Scientist: The target is the ribosomal processing cysteine protease Prp from Vagococcus: MIIANFKEANNRYTFSITGHANFDDIGKDIVCAAVSVLTTAIVNEVNRFGVMHENNDESISFSFIAVQTSQSPTDCHLYRLYEMLKENLQEIERQYPENMKVVLE

The starting minibinder is: QMRFPPSSDFSRAVEDAFLEAAADYAAERASGGDDDDDLRRRMKRRFVSVLSDNLPDVFPDVDPDELADILVDAILKALN

Predicted starting complex, target first:
């Protein structure tokens, strides 16, 4: 199962993802492919706004601080990217509930 | 285990397709159009093109057309 965690506390937004969908064999697993594409696209955009991600072959994570009352364009954009990633992965969870889990903390 | 990151060429191509899909959505909304079928077809065409060129290196046996449908559905729901 793929497990994605979205944690929000004290203006801090933390994303992490790990696991394997086990929907099909390695190299054919369309659920792993979809999650990989969606995560990669948004993490690359997060990096362009100065947030470093931690990455190994098995997981990706990032964390940032954004104040919701801030008029900072960067804070607004980071929050939108984080919410976009959540909504993208929740749609995958809806279609593949045995293979994908989104955890909101 | 899920692979992160895919190749650097794959990562860049995917990011560009995502940004272009978001721009297509914004343009459709700005024109007052509500032709969701045409928007879906344009977004899918972008992803199929990118995935066909790049996906075999990282997911050699995944169908780009089928994957593009999943991606477009997820992205459109996030943009609404």
């Amino acid at each position: 199962m793929i497990i994605a965690n979205f944690k929000e506390a004290n203006n801090r937004y933390t994303f992490s993802i790990t696991g394997h969908a086990n929907f099909d064999d390695i190299g054919k697993d369309i659920v792993c492919a979809a999650v990989s594409v969606l995560t990669t696209a948004i993490v690359n955009e997060v990096n362009r706004f100065g947030v470093m991600h931690e990455n190994n072959d098995e997981s990706i994570s990032f964390s940032f601080i954004a104040v919701q009352t801030s008029q900072s364009p960067t804070d607004c954009h980071l929050y939108r990217l984080y919410e976009m990633l959540k909504e993208n992965l929740q749609e995958i969870e809806r279609q593949y509930p045995e293979n994908m889990k989104v955890v909101l903390e | 285990q899920m692979r992160f990151p895919p190749s650097s060429d794959f990562s860049r191509a995917v990011e560009d397709a995502f940004l272009e899909a978001a721009a297509d959505y914004a343009a459709e909304r700005a024109s007052g159009g509500d032709d969701d079928d045409d928007l879906r077809r344009r977004m899918k065409r972008r992803f199929v093109s990118v995935l066909s060129d790049n996906l075999p290196d990282v997911f050699p046996d995944v169908d780009p057309d089928e994957l593009a449908d999943i991606l477009v559905d997820a992205i459109l729901k996030a943009l609404n």

Colleague: Every structure and binding effect here is computed by a prediction model, not measured.

Scientist: Does the binder gain or lose affinity with R to K at position 3, E to I at 66 and L to A at 71?

Colleague: It loses a great deal of predicted affinity. Binder L71, in helix 3, rests against target A34, V37 and L38, while alanine only grazes L38. Losing that hydrophobic cover probably outweighs the new contact between binder I66 and target I30, though no change is isolated.

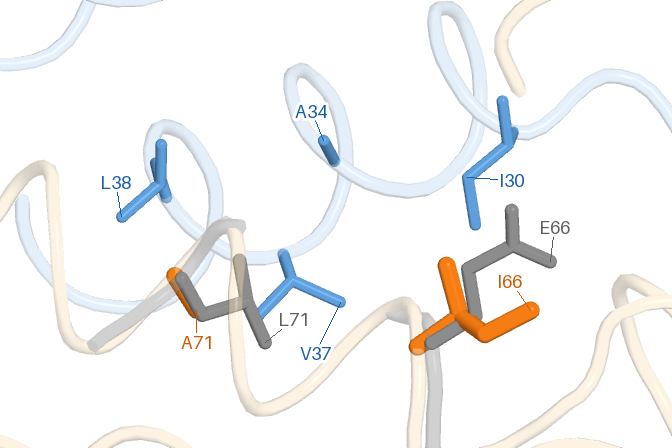
L to A at 71 and E to I at 66, with old side chains gray, new ones orange, and target I30, A34, V37 and L38 blue. In every panel, a dashed line is a polar contact in that particular model; the text counts only contacts that most of the models share.

Scientist: How would L to Y at position 19, A to E at 74 and I to V at 75 alter engagement?

Colleague: They sharply weaken modelled engagement. Binder position 19 lets go of target E45, and the shorter V75 no longer reaches target L38. Binder E74 adds contacts but puts an acid beside target E91, which may also hurt.

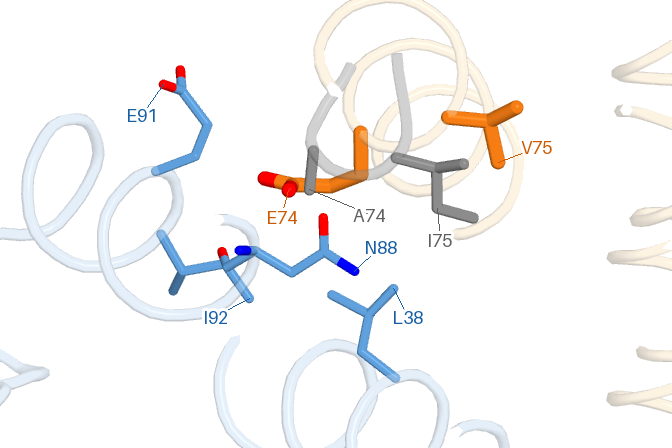
A to E at 74 and I to V at 75, with target L38, N88, E91 and I92.

Scientist: Should E to R at position 15 be avoided?

Colleague: No, it boosts predicted binding and becomes the baseline. This helix 1 glutamate forms a salt bridge with target R48 but sits near target E45. Arginine adds contact with target A41 and a hydrogen bond to N44, apparently a good trade despite its own like charge near R48.

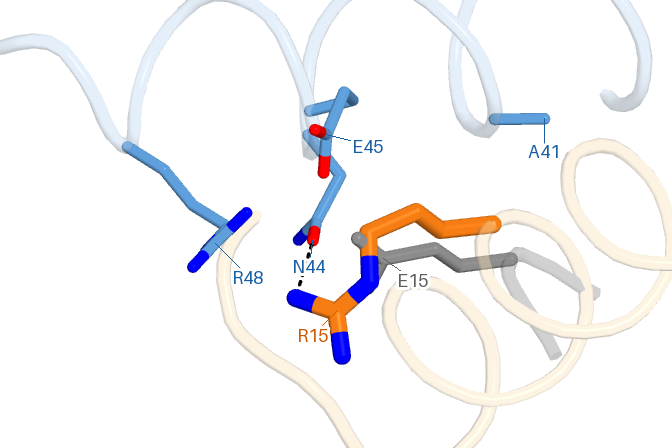
E to R at 15, with target A41, N44, E45 and R48.

Scientist: For tighter binding, is a candidate with S to T at position 7, R to L at 12 and A to R at 74 worth synthesizing?

Colleague: No, it is predicted to bind far worse, and it cannot be placed reliably. Binder A74 lies near target N88, E91 and I92, where arginine might not fit, but that is conjecture.

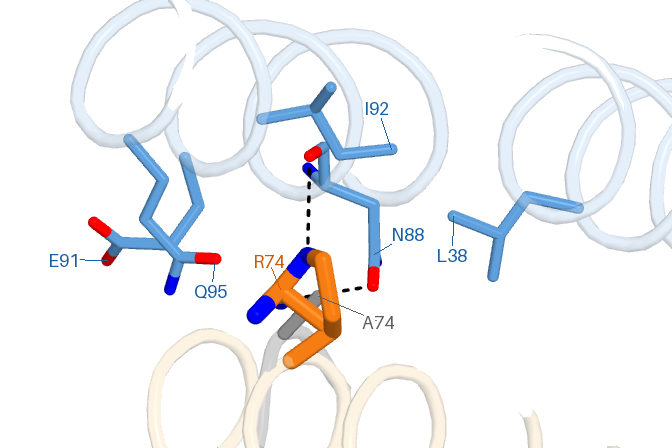
A to R at 74, with target N88, E91 and I92.

Scientist: Does affinity rise or fall with F to Q at position 10, R to K at 12 and K to A at 77?

Colleague: Predicted affinity falls. Binder Q10 loses the ring's contact with target T40, while position 12 stays peripheral and position 77 still meets target E91. That makes the missing ring the likeliest cause.

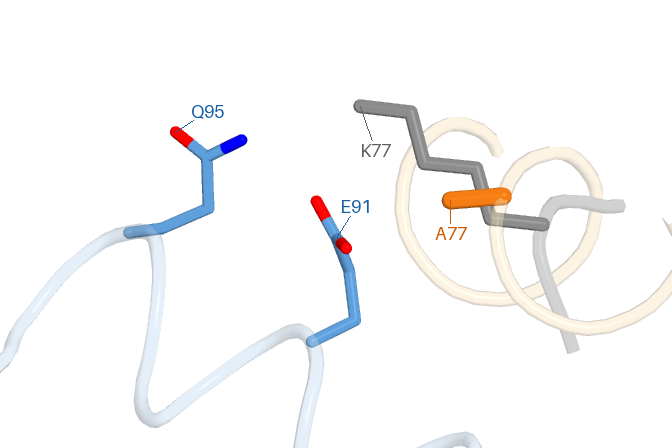
K to A at 77, with target E91 and Q95.

Scientist: What happens to engagement with R to T at position 15, L to V at 67 and D to N at 73?

Colleague: It weakens in the model. Binder T15 hydrogen-bonds to target A41 but falls short of N44, E45 and R48. Binder N73 loses aspartate's hydrogen bond to target Q95, while position 67 keeps its partners.

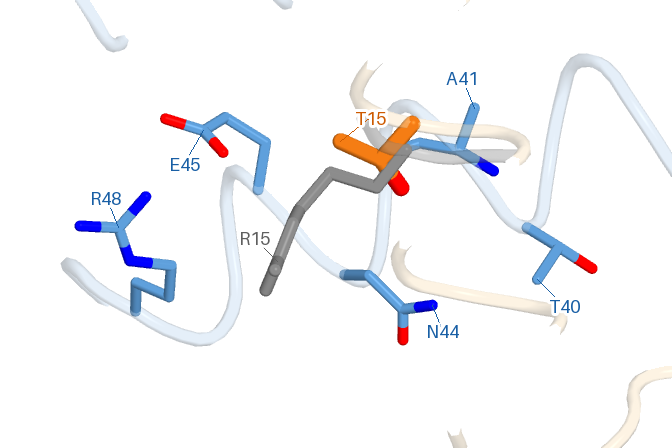
R to T at 15, with target A41, N44, E45 and R48.

Scientist: Should I avoid R to E at position 12, F to M at 59 and E to D at 66?

Colleague: Together, yes; computed binding drops. The binder's loop residue F59 spans target G27, C32, A33 and S36, whereas methionine keeps only A33. The other changed positions hardly reach the target, so the broad ring probably matters most.

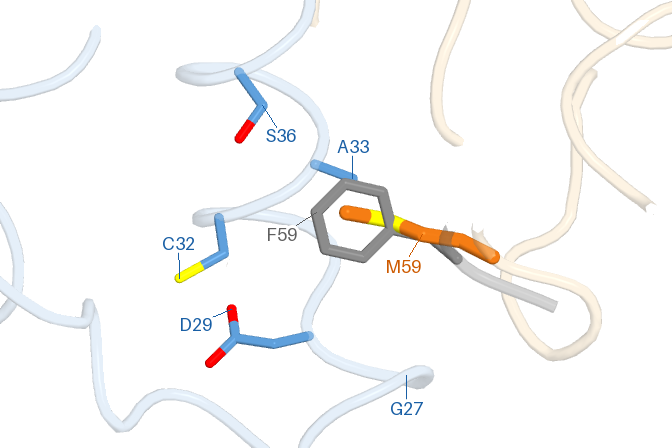
F to M at 59, with target G27, C32, A33 and S36.

Scientist: Is P to N at position 60 worth making?

Colleague: Probably not; predicted binding looks unchanged. Asparagine loosens proline's contact with target G27, but binder V62 gains a backbone hydrogen bond there, perhaps compensating. The baseline stays.

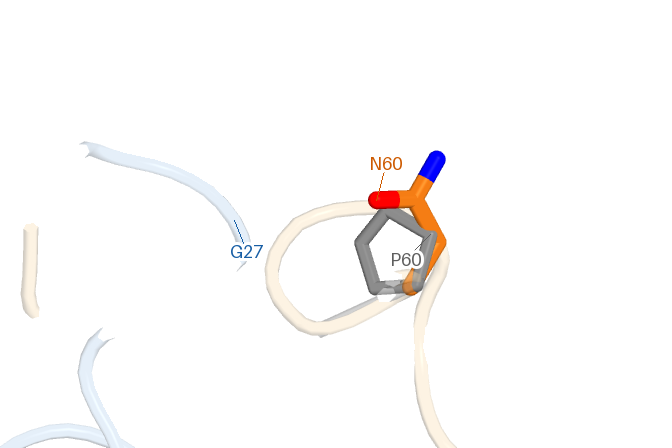
P to N at 60, with target G27.

Scientist: Does Q to H at position 1 gain or lose affinity?

Colleague: Neither; predicted affinity is conserved, and the change is not kept. Histidine adds a hydrogen bond to target H20, which glutamine already touches, while binder M2 loses its own bond to that residue.

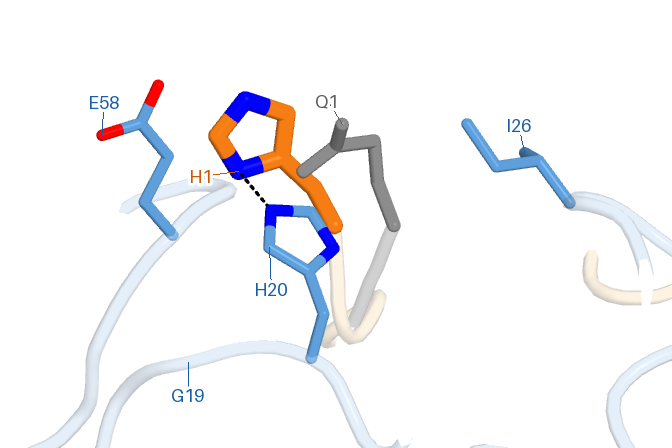
Q to H at 1, with target G19, H20, I26 and E58.

Scientist: How would Q to N at position 1, R to K at 12 and A to L at 78 affect engagement?

Colleague: They greatly weaken predicted engagement. Binder N1 loses touch with target H20, and binder F4 loses its backbone bond to target D57. Binder L78 trades target N88 for M84. Either a loosened N-terminus or the added bulk could be responsible.

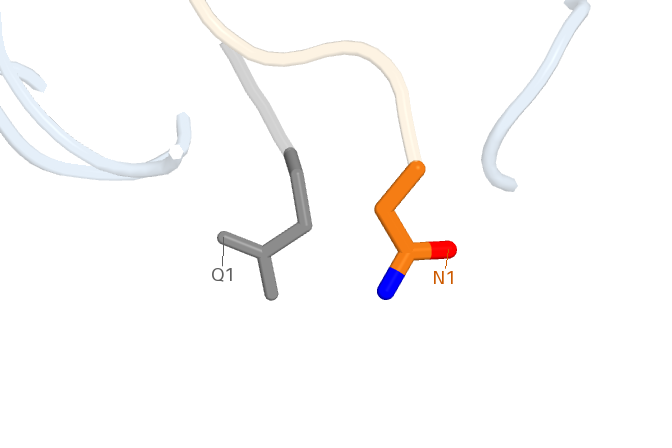
Q to N at 1, with the old binder laid onto the new pose and no target residue close enough to draw.

Scientist: Should I steer clear of I to T at position 75?

Colleague: Yes, expected binding drops. Threonine keeps the backbone hydrogen bond to target N88 but loses target L38, as valine does in the earlier combination. Reaching that leucine seems to take a longer hydrophobic side chain.

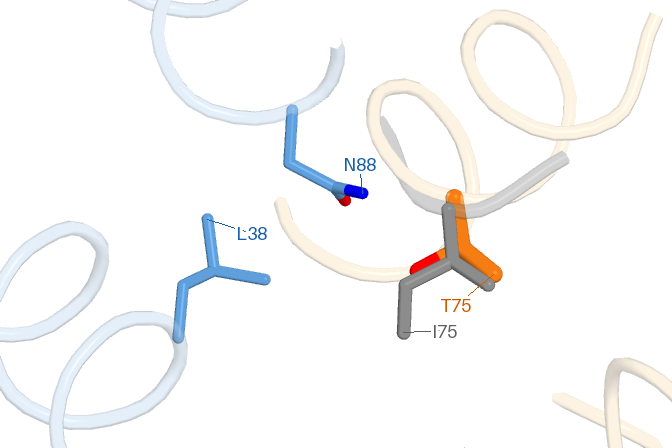
I to T at 75, with target L38 and N88.

Scientist: Is R to L at position 3 worth synthesizing?

Colleague: Probably not; modelled binding is about the same, so arginine stays. Both residues bond to target S36 through their backbone. Leucine adds contact with target I2 and C32, but binder M2 loses target I2 and V35, which may cancel the benefit.

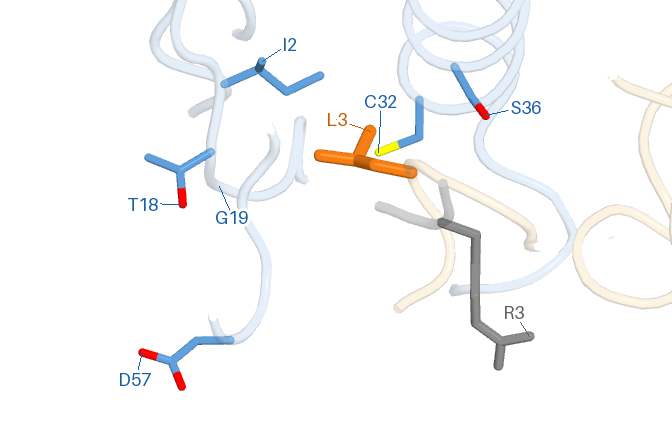
R to L at 3, with target I2, C32 and S36.

Scientist: Is affinity gained or lost with M to S at position 2, S to G at 11 and E to A at 66?

Colleague: Predicted affinity is gained, and this candidate becomes the baseline. Binder S2 gives up methionine's hydrophobic contacts and hydrogen-bonds to the backbone of target N56. Binder R3 now bonds to target G19, H20 and D57 and forms a salt bridge with E58. Binder G11 and A66 only brush the target, so the rearranged N-terminus is a plausible cause, though no change can be credited alone.

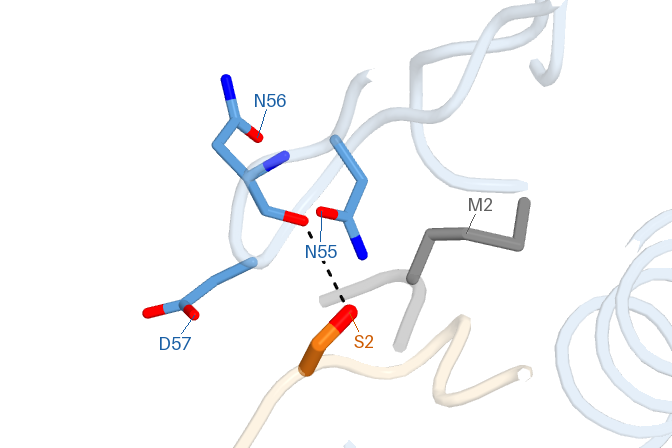
M to S at 2, with the old binder laid onto the new pose beside target N55, N56 and D57.

Scientist: How does engagement respond to R to M at position 15, F to S at 59 and D to H at 61?

Colleague: It weakens severely in the prediction, leaving no trustworthy pose to inspect. Methionine lacks arginine's polar tip near target N44, and serine lacks the ring covering target C32, A33 and S36, so both are suspects.

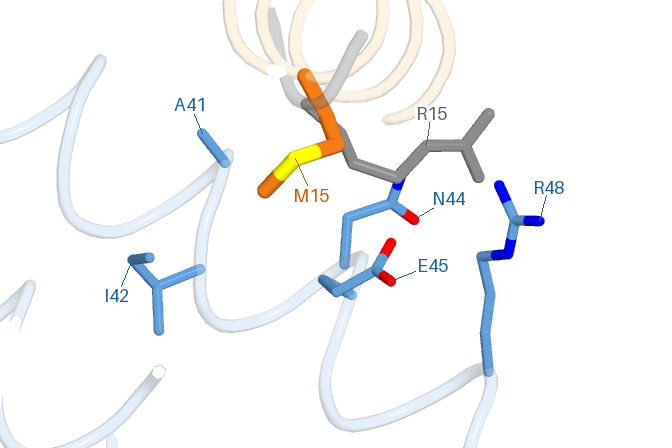
R to M at 15, with target A41, N44, E45 and R48.

Scientist: Should R to L at position 3, E to A at 28 and L to V at 67 be avoided?

Colleague: As a set, yes; predicted binding drops steeply. Of arginine's polar network, binder L3 retains only the backbone bond to target S36. Binder position 28 is off the interface and V67 keeps leucine's partners, so their contacts explain little.

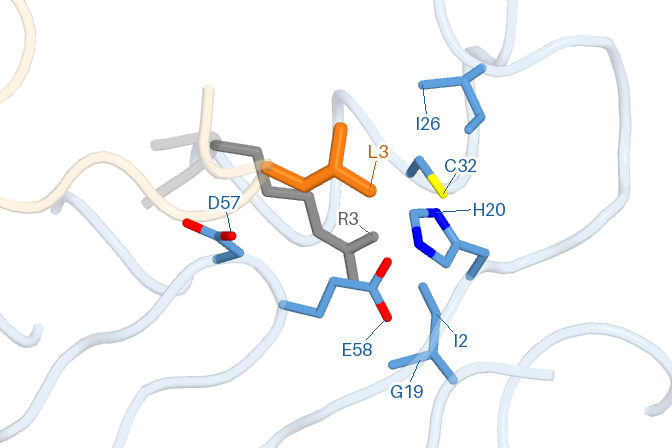
R to L at 3, with target G19, H20, D57 and E58.

Scientist: Is R to L at position 3 alone worth making on this baseline?

Colleague: No, it is expected to bind worse. Leucine reaches target I2 and C32 but forfeits the bonds to G19, H20, D57 and E58. A change that is neutral on the earlier baseline now costs something, presumably because arginine has more to lose.

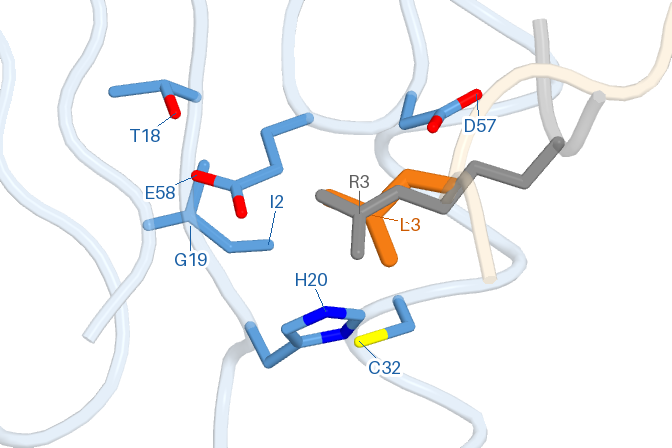
R to L at 3, with target I2, H20, C32 and E58.

Scientist: Does R to N at position 3 gain or lose affinity?

Colleague: It loses predicted affinity. Asparagine keeps just the backbone bond to target S36. Polarity alone seems insufficient without arginine's reach and charge.

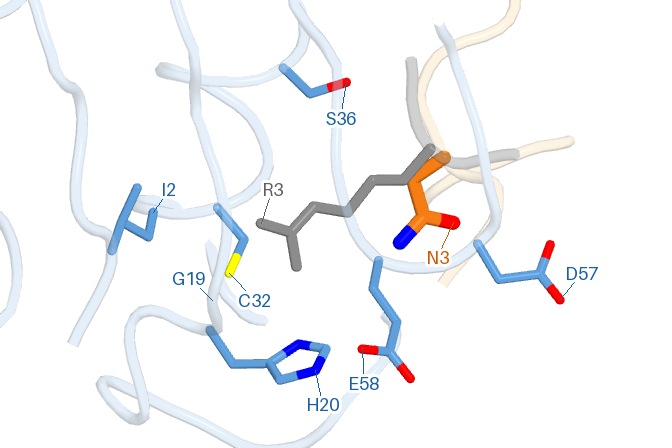
R to N at 3, with target H20, S36, D57 and E58.

Scientist: How would P to F at position 5, R to K at 15 and P to I at 60 change engagement?

Colleague: They weaken computed engagement greatly. Binder F5 settles against target T40, V43, H53 and I60, but neighbouring binder F4 loses target S36 and T39, suggesting a displaced loop. Binder K15 lacks the hydrogen bond to target N44, and binder I60 only skims target G27. Any of these could contribute.

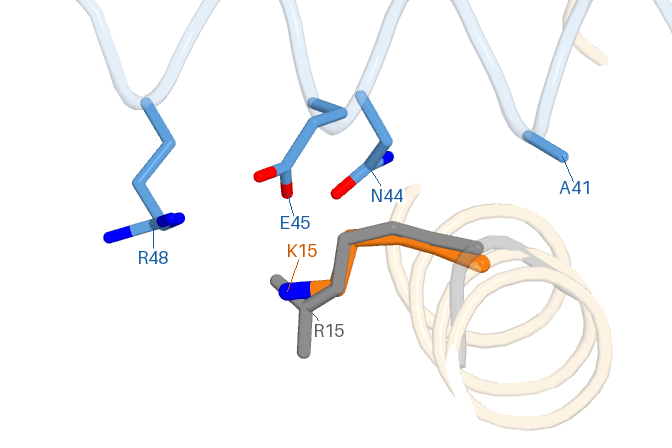
R to K at 15, with target A41, N44, E45 and R48.

Scientist: Should I avoid L to I at position 51, I to V at 70 and A to N at 74?

Colleague: Not necessarily; they are predicted to be neutral, and the baseline stays. Binder N74 adds hydrogen bonds to target N88 and I92, binder V70 still meets target I30, and position 51 loses a marginal contact with target V37. The contacts don't explain why the new bonds bring no gain.

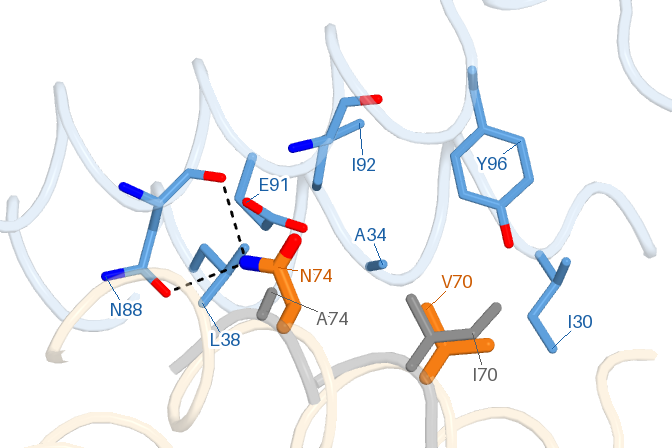
A to N at 74 and I to V at 70, with target I30, N88, E91 and I92.

Scientist: Which design is best overall?

Colleague: The one carrying E to R at position 15, M to S at 2, S to G at 11 and E to A at 66. It has a confidently modelled interface and is predicted to bind far better than the start: QSRFPPSSDFGRAVRDAFLEAAADYAAERASGGDDDDDLRRRMKRRFVSVLSDNLPDVFPDVDPDALADILVDAILKALN

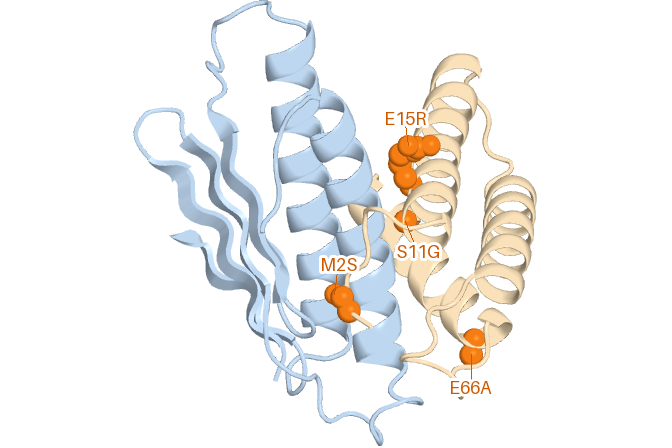
The final complex, with the target pale blue, the binder pale orange and side chains that differ from the start as orange spheres.

Scientist: What does this target want from a binder?

Colleague: The predictions favor hydrophobic cover along the target helix running from I30 past I42. Binder F10, V14, F18, F59, L67 and L71 supply it, with F4 tucked against target I17, T39 and I60. They also favor arginine at binder position 15, bonding to target N44, and at position 3, reaching target H20 and E58 once binder S2, G11 and A66 are in place.

They disfavor leucine or asparagine at position 3 in that setting, and threonine at 75 on the earlier baseline. Shrinking binder L71, removing the rings at 10 or 59, replacing R15 and putting a charge at 74 also look costly, although those warnings rest mainly on combined changes.